Side-chain substitutions in a minibinder against a DUF3800 domain-containing protein

The surface covered by the binder was a largely hydrophobic patch of strands and a helix end, bordered by loops and charged side chains. It belonged to a DUF3800 domain-containing protein from Stackebrandtia albiflava, of which the sequence used may represent one domain. Binding was never measured, and every structure and outcome described here came from a predictive model.

Target sequence: MFRAYVDESEPFGVPNSYIMAAALVEDEDAESVRHLVSKLKPKRHKKLHWNEEPSDSRLMIATTLSNCRLVHVVVVRTGVPGDRPERRRRHCLERLAYELHLFGITSITAEARDGASNRRELEYLNRMRSAQRISSALRLHHVPGPGEPLLWIADAVAGAVGISRRPDGTSEYVDCFDGMIQIVDM

Starting binder sequence: RRRFFFRNRRASDDGSDLSPDEMVEFSEGVMKLGAEAAEEVDEGDDEEEIAKEILEEMQKKYGQVRPFVYGFRLYSLVLKLQDAKKEKKKKRQ

Structure prediction before any mutation:
Amino acid sequence: MFRAYVDESEPFGVPNSYIMAAALVEDEDAESVRHLVSKLKPKRHKKLHWNEEPSDSRLMIATTLSNCRLVHVVVVRTGVPGDRPERRRRHCLERLAYELHLFGITSITAEARDGASNRRELEYLNRMRSAQRISSALRLHHVPGPGEPLLWIADAVAGAVGISRRPDGTSEYVDCFDGMIQIVDM
Amino acid sequence: RRRFFFRNRRASDDGSDLSPDEMVEFSEGVMKLGAEAAEEVDEGDDEEEIAKEILEEMQKKYGQVRPFVYGFRLYSLVLKLQDAKKEKKKKRQ
């Protein structure tokens, strides 16, 4: 069974853009992938965070992840000036959940935010289930980010995509995922 | 559920005719057939051909899935069958 682990990015240098990435991991592979990703984390940090990594580390992270049994789905939303940040997040989450249901995914794990934010996201998906836009079996879970290394993969993928969207940004990181990534522009 | 839009997307020929719950059933069926094939696979079998046969059977039953979803399932099935071959080879040594 495949499960999705998701994270977002507001990429620097790409105004009004919001990215939400999913890493799809089969249950049989999940623990070995967690172990590998945990070794990529700097010892002084609580989690691996793409934006805090230098270029050499980013390339090593992307290369390492590209050798794992992973599949990625990414939604990229370009909004208009004045678009509210929470609206952008909601639209990305709803589109990503729709894209993930096309894979038959029934489990989405996201980093926990505050209680009100977590409840709103659960409500977004509940409305989608009631409207039959996603499966009645698809469930969203919130966990602390430092406690789930699989979320750090989604952070890295969102970061790699974000860099590739800058006018002078490199695609060398996102290119590591060729053949295992679907990017949806909304 | 209303009958069209999501079930009548056919113009690009890679759209999904499956409802959201049918997509879950498709996924579960692929995994079940994959597990059954992994129990029976041997060193003479072609993993890709077995995986394509499973996906053809499931698409015949439920309808076509998007090309990337197809590629995802093919990749997953091939890896599962390769792993099963390796495990059986280890046990024979």
């Amino acid at each position: 069974m495949f499960r999705a682990y998701v994270d977002e990015s507001e990429p620097f240098g790409v105004p009004n853009s919001y990215i939400m990435a999913a890493a799809l991991v089969e249950d049989e592979d999940a623990e070995s992938v967690r172990h590998l990703v945990s070794k990529l984390k700097p010892k002084r940090h609580k989690k691996l965070h793409w934006n805090e990594e230098p270029s050499d580390s980013r390339l090593m992270i992307a290369t390492t992840l590209s050798n794992c049994r992973l599949v990625h789905v990414v939604v990229v939303r370009t909004g208009v000036p004045g678009d509210r940040p929470e609206r952008r997040r909601r639209h990305c989450l709803e589109r990503l959940a729709y894209e993930l249901h096309l894979f038959g995914i029934t489990s989405i794990t996201a980093e926990a935010r505050d209680g009100a934010s977590n409840r709103r996201e659960l409500e977004y998906l509940n409305r989608m289930r009631s409207a039959q836009r996603i499966s009645s079996a698809l469930r969203l879970h919130h966990v602390p980010g430092p406690g789930e290394p699989l979320l750090w993969i989604a952070d890295a993928v969102a970061g790699a995509v974000g860099i590739s969207r800058r006018p002078d940004g490199t695609s060398e990181y996102v290119d590591c995922f060729d053949g295992m990534i679907q990017i949806v522009d909304m | 559920r209303r009958r069209f839009f999501f079930r009548n997307r056919r113009a690009s020929d890679d759209g999904s005719d499956l409802s959201p719950d049918e997509m879950v059933e498709f996924s579960e069926g692929v995994m079940k057939l994959g597990a059954e094939a992994a129990e029976e696979v041997d060193e003479g079998d072609d993993e890709e051909e077995i995986a394509k046969e499973i996906l053809e059977e499931m698409q015949k039953k439920y309808g076509q899935v998007r090309p990337f979803v197809y590629g995802f399932r093919l990749y997953s099935l091939v890896l599962k069958l390769q792993d099963a071959k390796k495990e059986k080879k280890k046990k024979r040594q």

The 93-residue binder met this surface mainly with its first and third helices. The first ran from the target's Met1, past His101 to Thr106, to the loop spanning Arg133 to Ser136. The third lay over the target's Phe2, Leu24, Val71 and Phe103 and formed salt bridges with its Glu26, Glu28 and Arg69. In each round, a script made one substitution in the best design so far, the incumbent, against which the variant was then compared.

Round 1 introduced Phe68Leu in the binder's third helix, and the variant ranked worse. The phenylalanine had rested against the target's Val71, Phe103, Ile181 and Gln182, whereas leucine only grazed Phe103 and Gln182. The smaller side chain probably could not span this broad, mostly nonpolar surface.

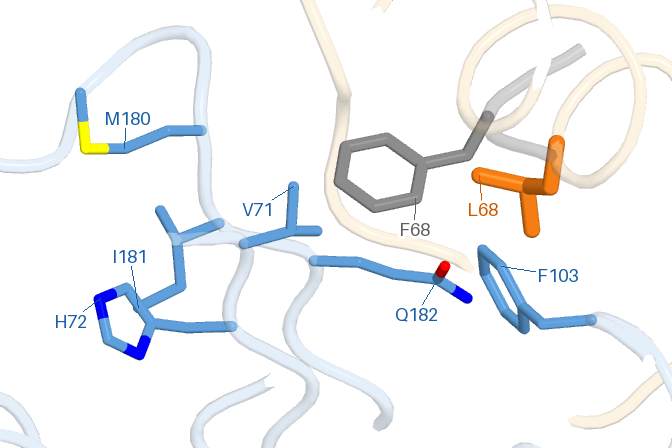
Phe68Leu near the target's Val71, Phe103, Ile181 and Gln182, with the old side chain in gray, the new one in orange and target residues in blue. Dashes in these pictures mark polar contacts in a single prediction; a bond that most other predictions lack is treated as absent in the text.

In round 2, Pro20Leu in the first helix made the design less likely to bind, by the model. Proline had nestled against the target's His101, Arg133, Ile134 and Ser135. With leucine the binder could not be placed reliably, leaving no new contacts to interpret, although a longer side chain might have been hard to accommodate.

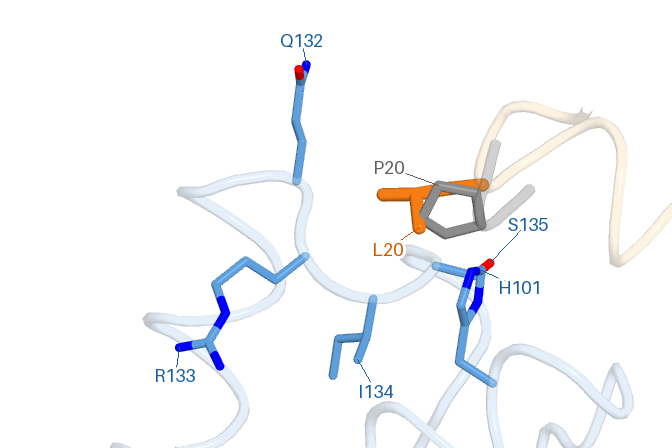
Pro20Leu beside the target's His101 and Gln132 to Ser135.

Pro20His, in round 3, was expected to hurt. The proline's fit between the target's His101 and the Ile134 loop again gave way to an uncertain binding position. The larger imidazole ring may have crowded the site, but no dependable structure showed this.

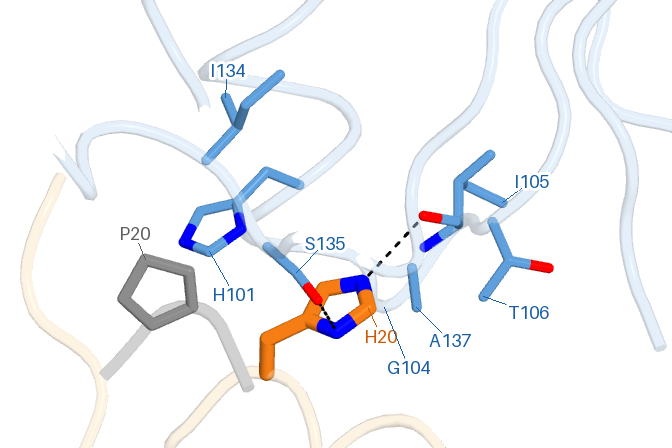
Pro20His with the target's His101, Thr106, Ile134 and Ser135.

Round 4 tried Pro20Asn, which ranked about level with the incumbent. Asparagine stayed against the target's His101 and formed hydrogen bonds to it and to the backbone of Gln132. These may have offset the loss of proline's other contacts and of the hydrogen bonds from the binder's Asp21 to the target's Ser135 and Ser136 backbone. With no net gain, proline was kept.

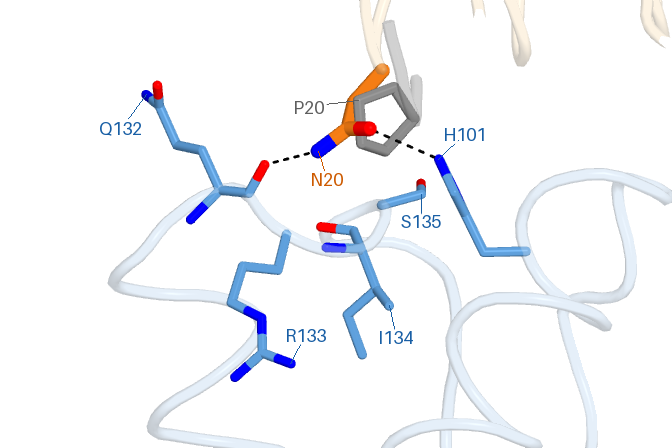
Pro20Asn next to the target's His101, Gln132 and Ile134.

With Tyr75Phe in round 5, the modelled interaction was essentially unchanged. Tyrosine, in the third helix, had leaned on the target's Val71, and phenylalanine also reached Arg69 and Met180. Elsewhere, the binder's Asp21 lost hydrogen bonds and its Val24 left the target's Thr106. The hydroxyl appeared dispensable, but the substitution was not adopted.

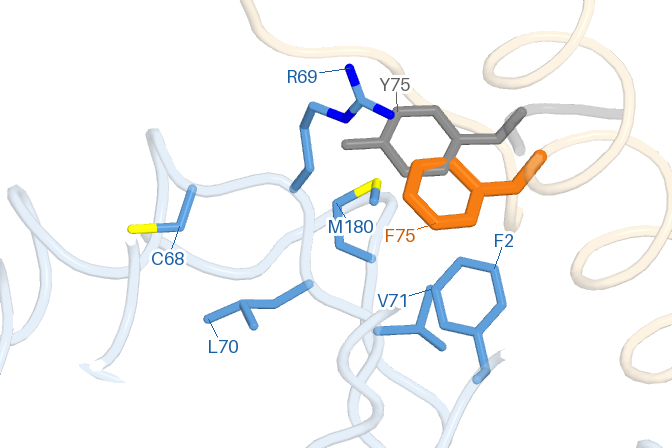
Tyr75Phe among the target's Arg69, Val71 and Met180.

Round 6 tested Pro20Asp, and the design ranked worse. No trustworthy arrangement replaced proline's contacts with the target's His101 and neighbouring loop. Since the similarly sized asparagine had been tolerated, the likelier difficulty was the charge, a carboxylate being costly to remove from water.

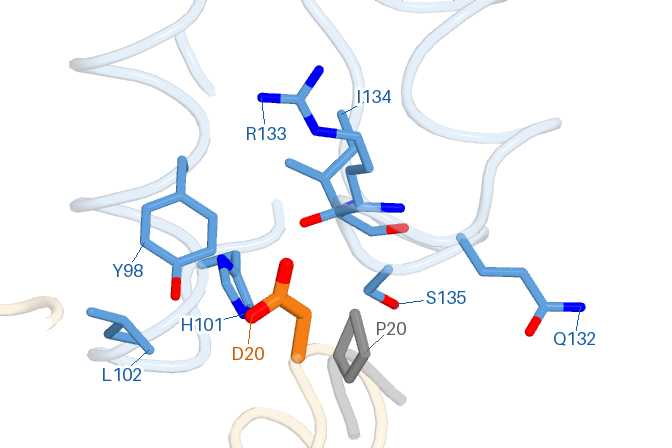
Pro20Asp, laid onto the earlier design's pose, near the target's Tyr98, His101 and Ile134.

Arg1Phe, in round 7, made no appreciable difference to the ranking. Neither side chain, at the binder's N-terminus, touched the target consistently, which probably explains why such a large chemical change mattered so little. The binder's Phe68 lost contact with the target's Val71 and Ile181 without an evident penalty. Arginine stayed.

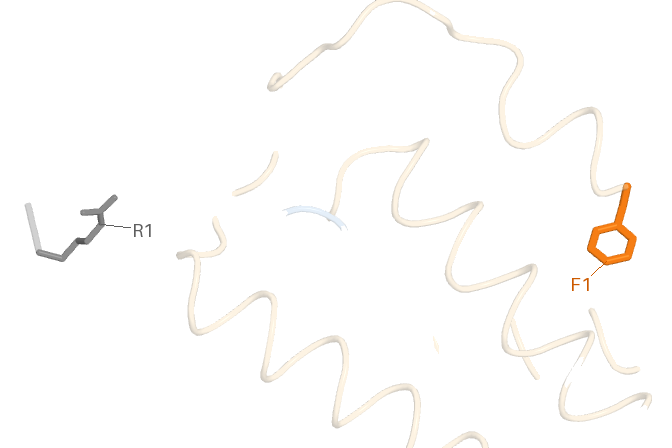
Arg1Phe, with the old binder laid onto the new pose and no target residue close enough to be drawn.

Round 8 brought Leu79Asn in the third helix, and the modelled interaction grew stronger. Both side chains lay against the target's Arg69. The target's Glu26, meanwhile, exchanged its salt bridge with the binder's Lys80 for a hydrogen bond with Ser76. A small neutral amide may have suited this charged border better than a hydrophobic leucine. The variant became the incumbent.

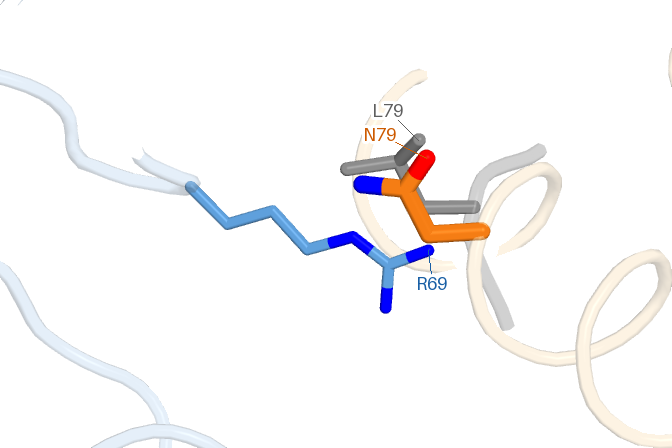
Leu79Asn alongside the target's Arg69.

Ser76Ile, in round 9, weakened the modelled interaction. Serine, in the third helix, had both touched the target's Phe2 and hydrogen-bonded to Glu26, and isoleucine could keep only the Phe2 contact. Salt bridges appeared elsewhere, but the binder's Ser27 and Met31 parted from the target's Gly104 and Met1, respectively. A small polar residue seemed the better match for a position between an aromatic ring and a carboxylate.

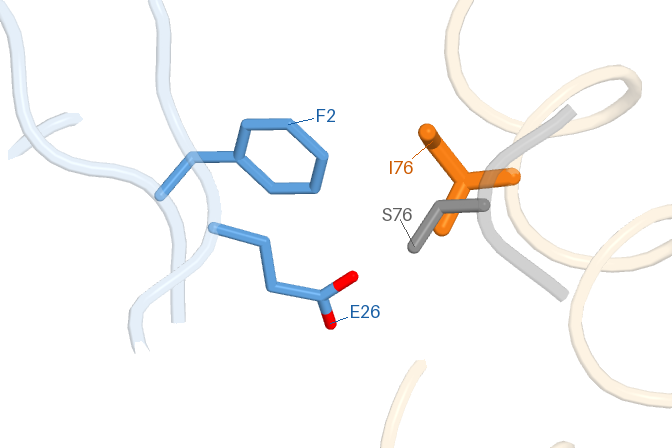
Ser76Ile with the target's Phe2 and Glu26.

In round 10, Pro20Trp ranked far worse than the incumbent. Proline had sat against the target's His101, Ile134 and Ser135, but with tryptophan the model found no convincing placement for the binder. The indole was presumably much too bulky for that space.

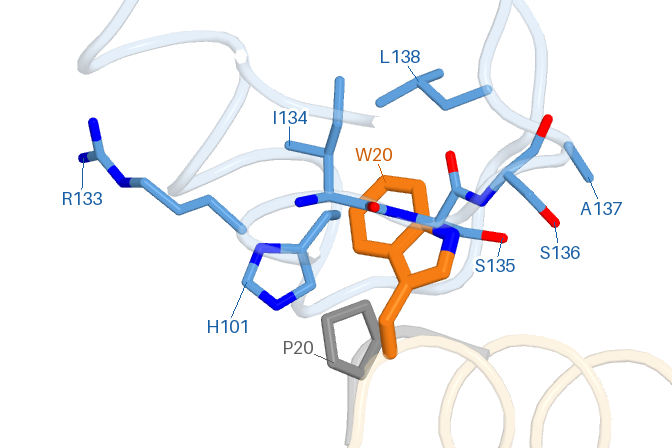
Pro20Trp, laid onto the earlier design's pose, near the target's His101 and Arg133 to Leu138.

Round 11 made the substitution Met23Tyr in the first helix, which was expected to help. Methionine had contacted the target's Leu102 and Phe103, while tyrosine lay against His101 and Leu102. A flat, rigid ring may have covered this end of the target helix better than a flexible chain. The gain came even though the binder's Ser76 lost its hydrogen bond to the target's Glu26, so that bond was apparently not essential. Tyr23 joined Asn79 in the incumbent.

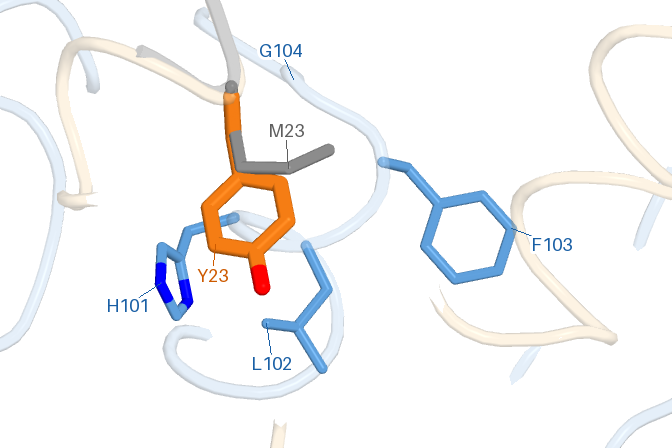
Met23Tyr against the target's His101 to Gly104.

Asn79Arg, in round 12, left the design less likely to bind, by the model. Like asparagine, arginine touched the target's Arg69, and it added salt bridges to Glu26 and Asp29. However, it also brought two positive charges together, the binder shifted, and its Phe72 lost contact with the target's Leu24. Repulsion and disturbed packing plausibly outweighed the new ion pairs.

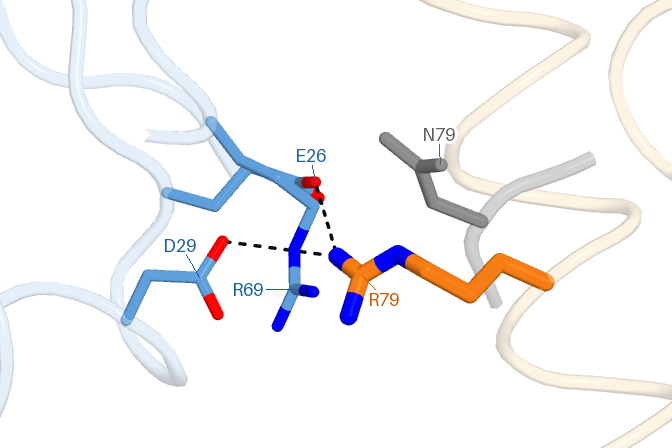
Asn79Arg among the target's Glu26, Asp29 and Arg69.

Round 13 tested Val69Ala in the third helix, and the ranking hardly moved. Valine had rested on the target's Leu102, whereas alanine only brushed Leu102 and Phe103. The hydrogen bond from the binder's Ser76 to the target's Glu26 also returned. Valine's extra bulk seemed to contribute little, but it was retained.

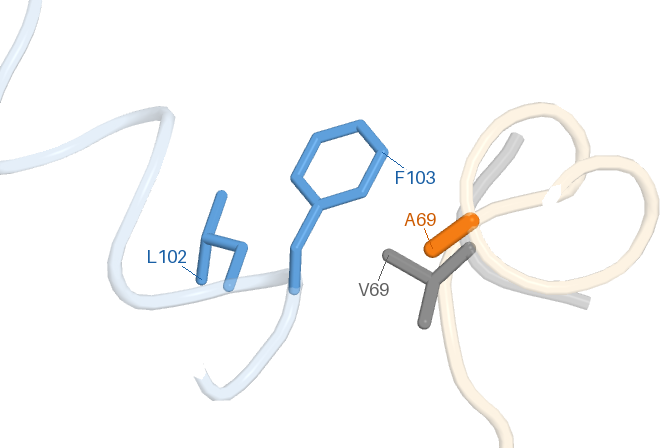
Val69Ala facing the target's Leu102 and Phe103.

With Ser27Leu in round 14, the modelled interaction became much weaker. Serine, in the first helix, had only skimmed the target's Phe103 and Gly104, and leucine made similarly faint contact there and with Leu102. The binder moved, and its Pro20 lost the target's His101, Ile134 and Ser135. New salt bridges from the binder's Arg9 to the target's Asp175 and Asp178 did not compensate. The helix probably passed too close to the target here to admit a larger side chain.

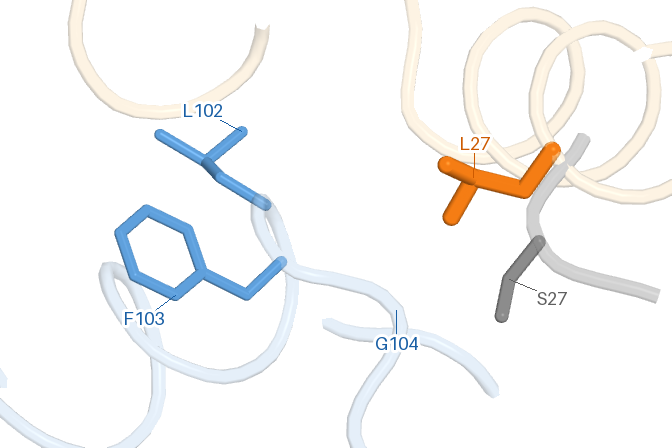
Ser27Leu opposite the target's Leu102, Phe103 and Gly104.

Round 15 introduced Arg73Phe in the third helix, and the variant ranked better. Arginine had donated a hydrogen bond to the backbone of the target's Phe103, a residue that phenylalanine scarcely reached, so the direct contacts did not explain the gain. Elsewhere, the binder's Ser27, Met31 and Phe68 gained contacts with the target's Gly104, Phe2 and Met180, respectively. Removing a charge beside the hydrophobic patch may have let both helices settle more closely. Phe73 was carried forward with Tyr23 and Asn79.

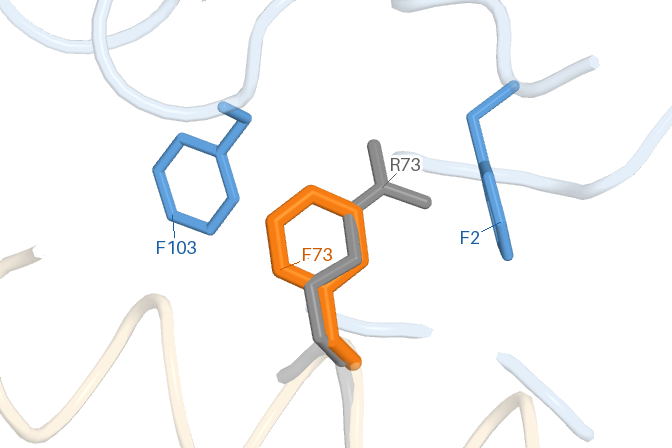
Arg73Phe near the target's Phe2 and Phe103.

Pro20Ile, in round 16, was expected to hurt. Isoleucine kept proline's contacts with the target's His101 and Ile134 but exchanged Arg133 and Ser135 for Gln132, and the binder's Asp21 lost a hydrogen bond to the target's Ser136. The branched side chain apparently altered how the helix met the loop.

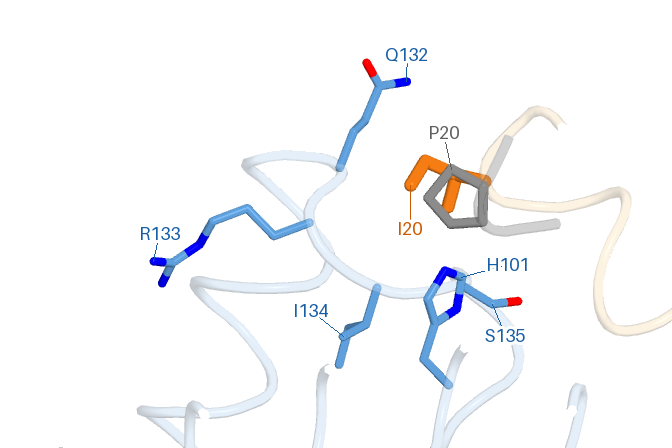
Pro20Ile beside the target's His101, Gln132 and Ile134.

Round 17 revisited Pro20Leu in the current incumbent, and it ranked worse. This time the binder could be placed. Leucine touched the target's Gln132 and Ile134 but gave up proline's contacts with His101, Arg133 and Ser135, while the binder's Asp21 lost its hydrogen bonds to the side chain and backbone of the target's Ser136. This suggested that a compact shape mattered more here than hydrophobicity.

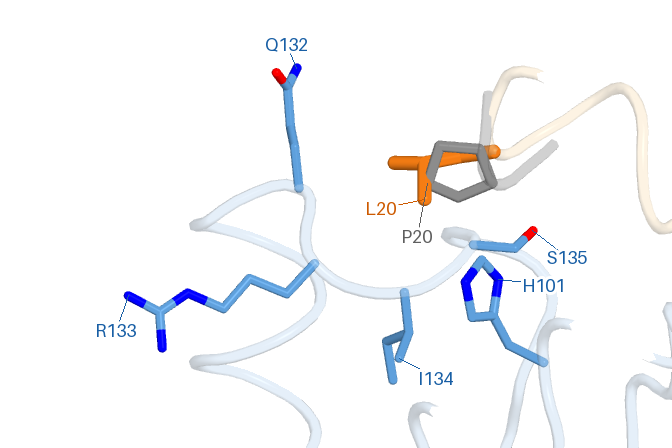
Pro20Leu with the target's His101 and Gln132 to Ser135.

The best design overall was therefore the incumbent from round 15, carrying Met23Tyr/Arg73Phe/Leu79Asn. It ranked far better than the starting design, and its interface was predicted with confidence.

Final binder sequence: RRRFFFRNRRASDDGSDLSPDEYVEFSEGVMKLGAEAAEEVDEGDDEEEIAKEILEEMQKKYGQVRPFVYGFFLYSLVNKLQDAKKEKKKKRQ

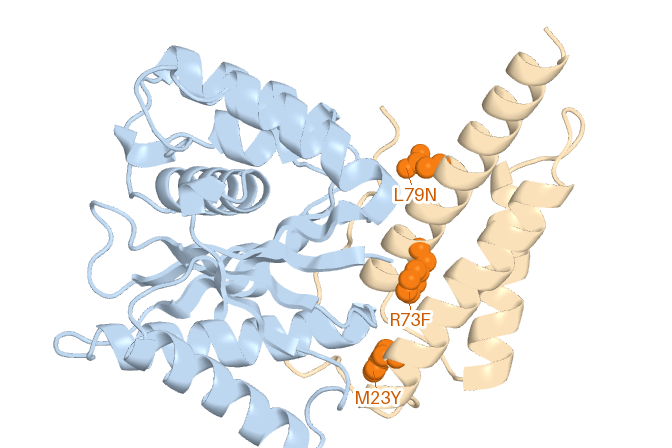
The whole final complex, with the target in pale blue, the binder in pale orange and the side chains that differ from the start as orange spheres.

The predictions favored a binder with aromatic side chains over the target's hydrophobic patch. The binder's Phe68 covered the target's Val71, Phe103 and Met180 to Gln182, and leucine was a poorer substitute. Its Phe72, never varied, covered the target's Phe2, Leu24, Val71 and Phe103. On the binder, tyrosine was preferred to methionine at position 23 and phenylalanine to arginine at 73, while position 75 accepted tyrosine or phenylalanine and 69 accepted valine or alanine.

Around that centre, the predictions favored small, uncharged binder residues: proline at 20, with asparagine tolerated, serine at 27 and 76, and asparagine at 79 beside the target's Arg69. Further polar contacts, not tested by substitution, linked the binder's Asp21 to the target's Ser135 and Ser136, Arg66 to Glu99, Lys80 to Glu26 and Glu28, and Asp83 to Arg69. The changes to avoid, by the model, were added bulk at binder positions 20 and 27, a negative charge at 20, a branched hydrophobic residue at 76, and a positive charge at 79, even one that formed new salt bridges.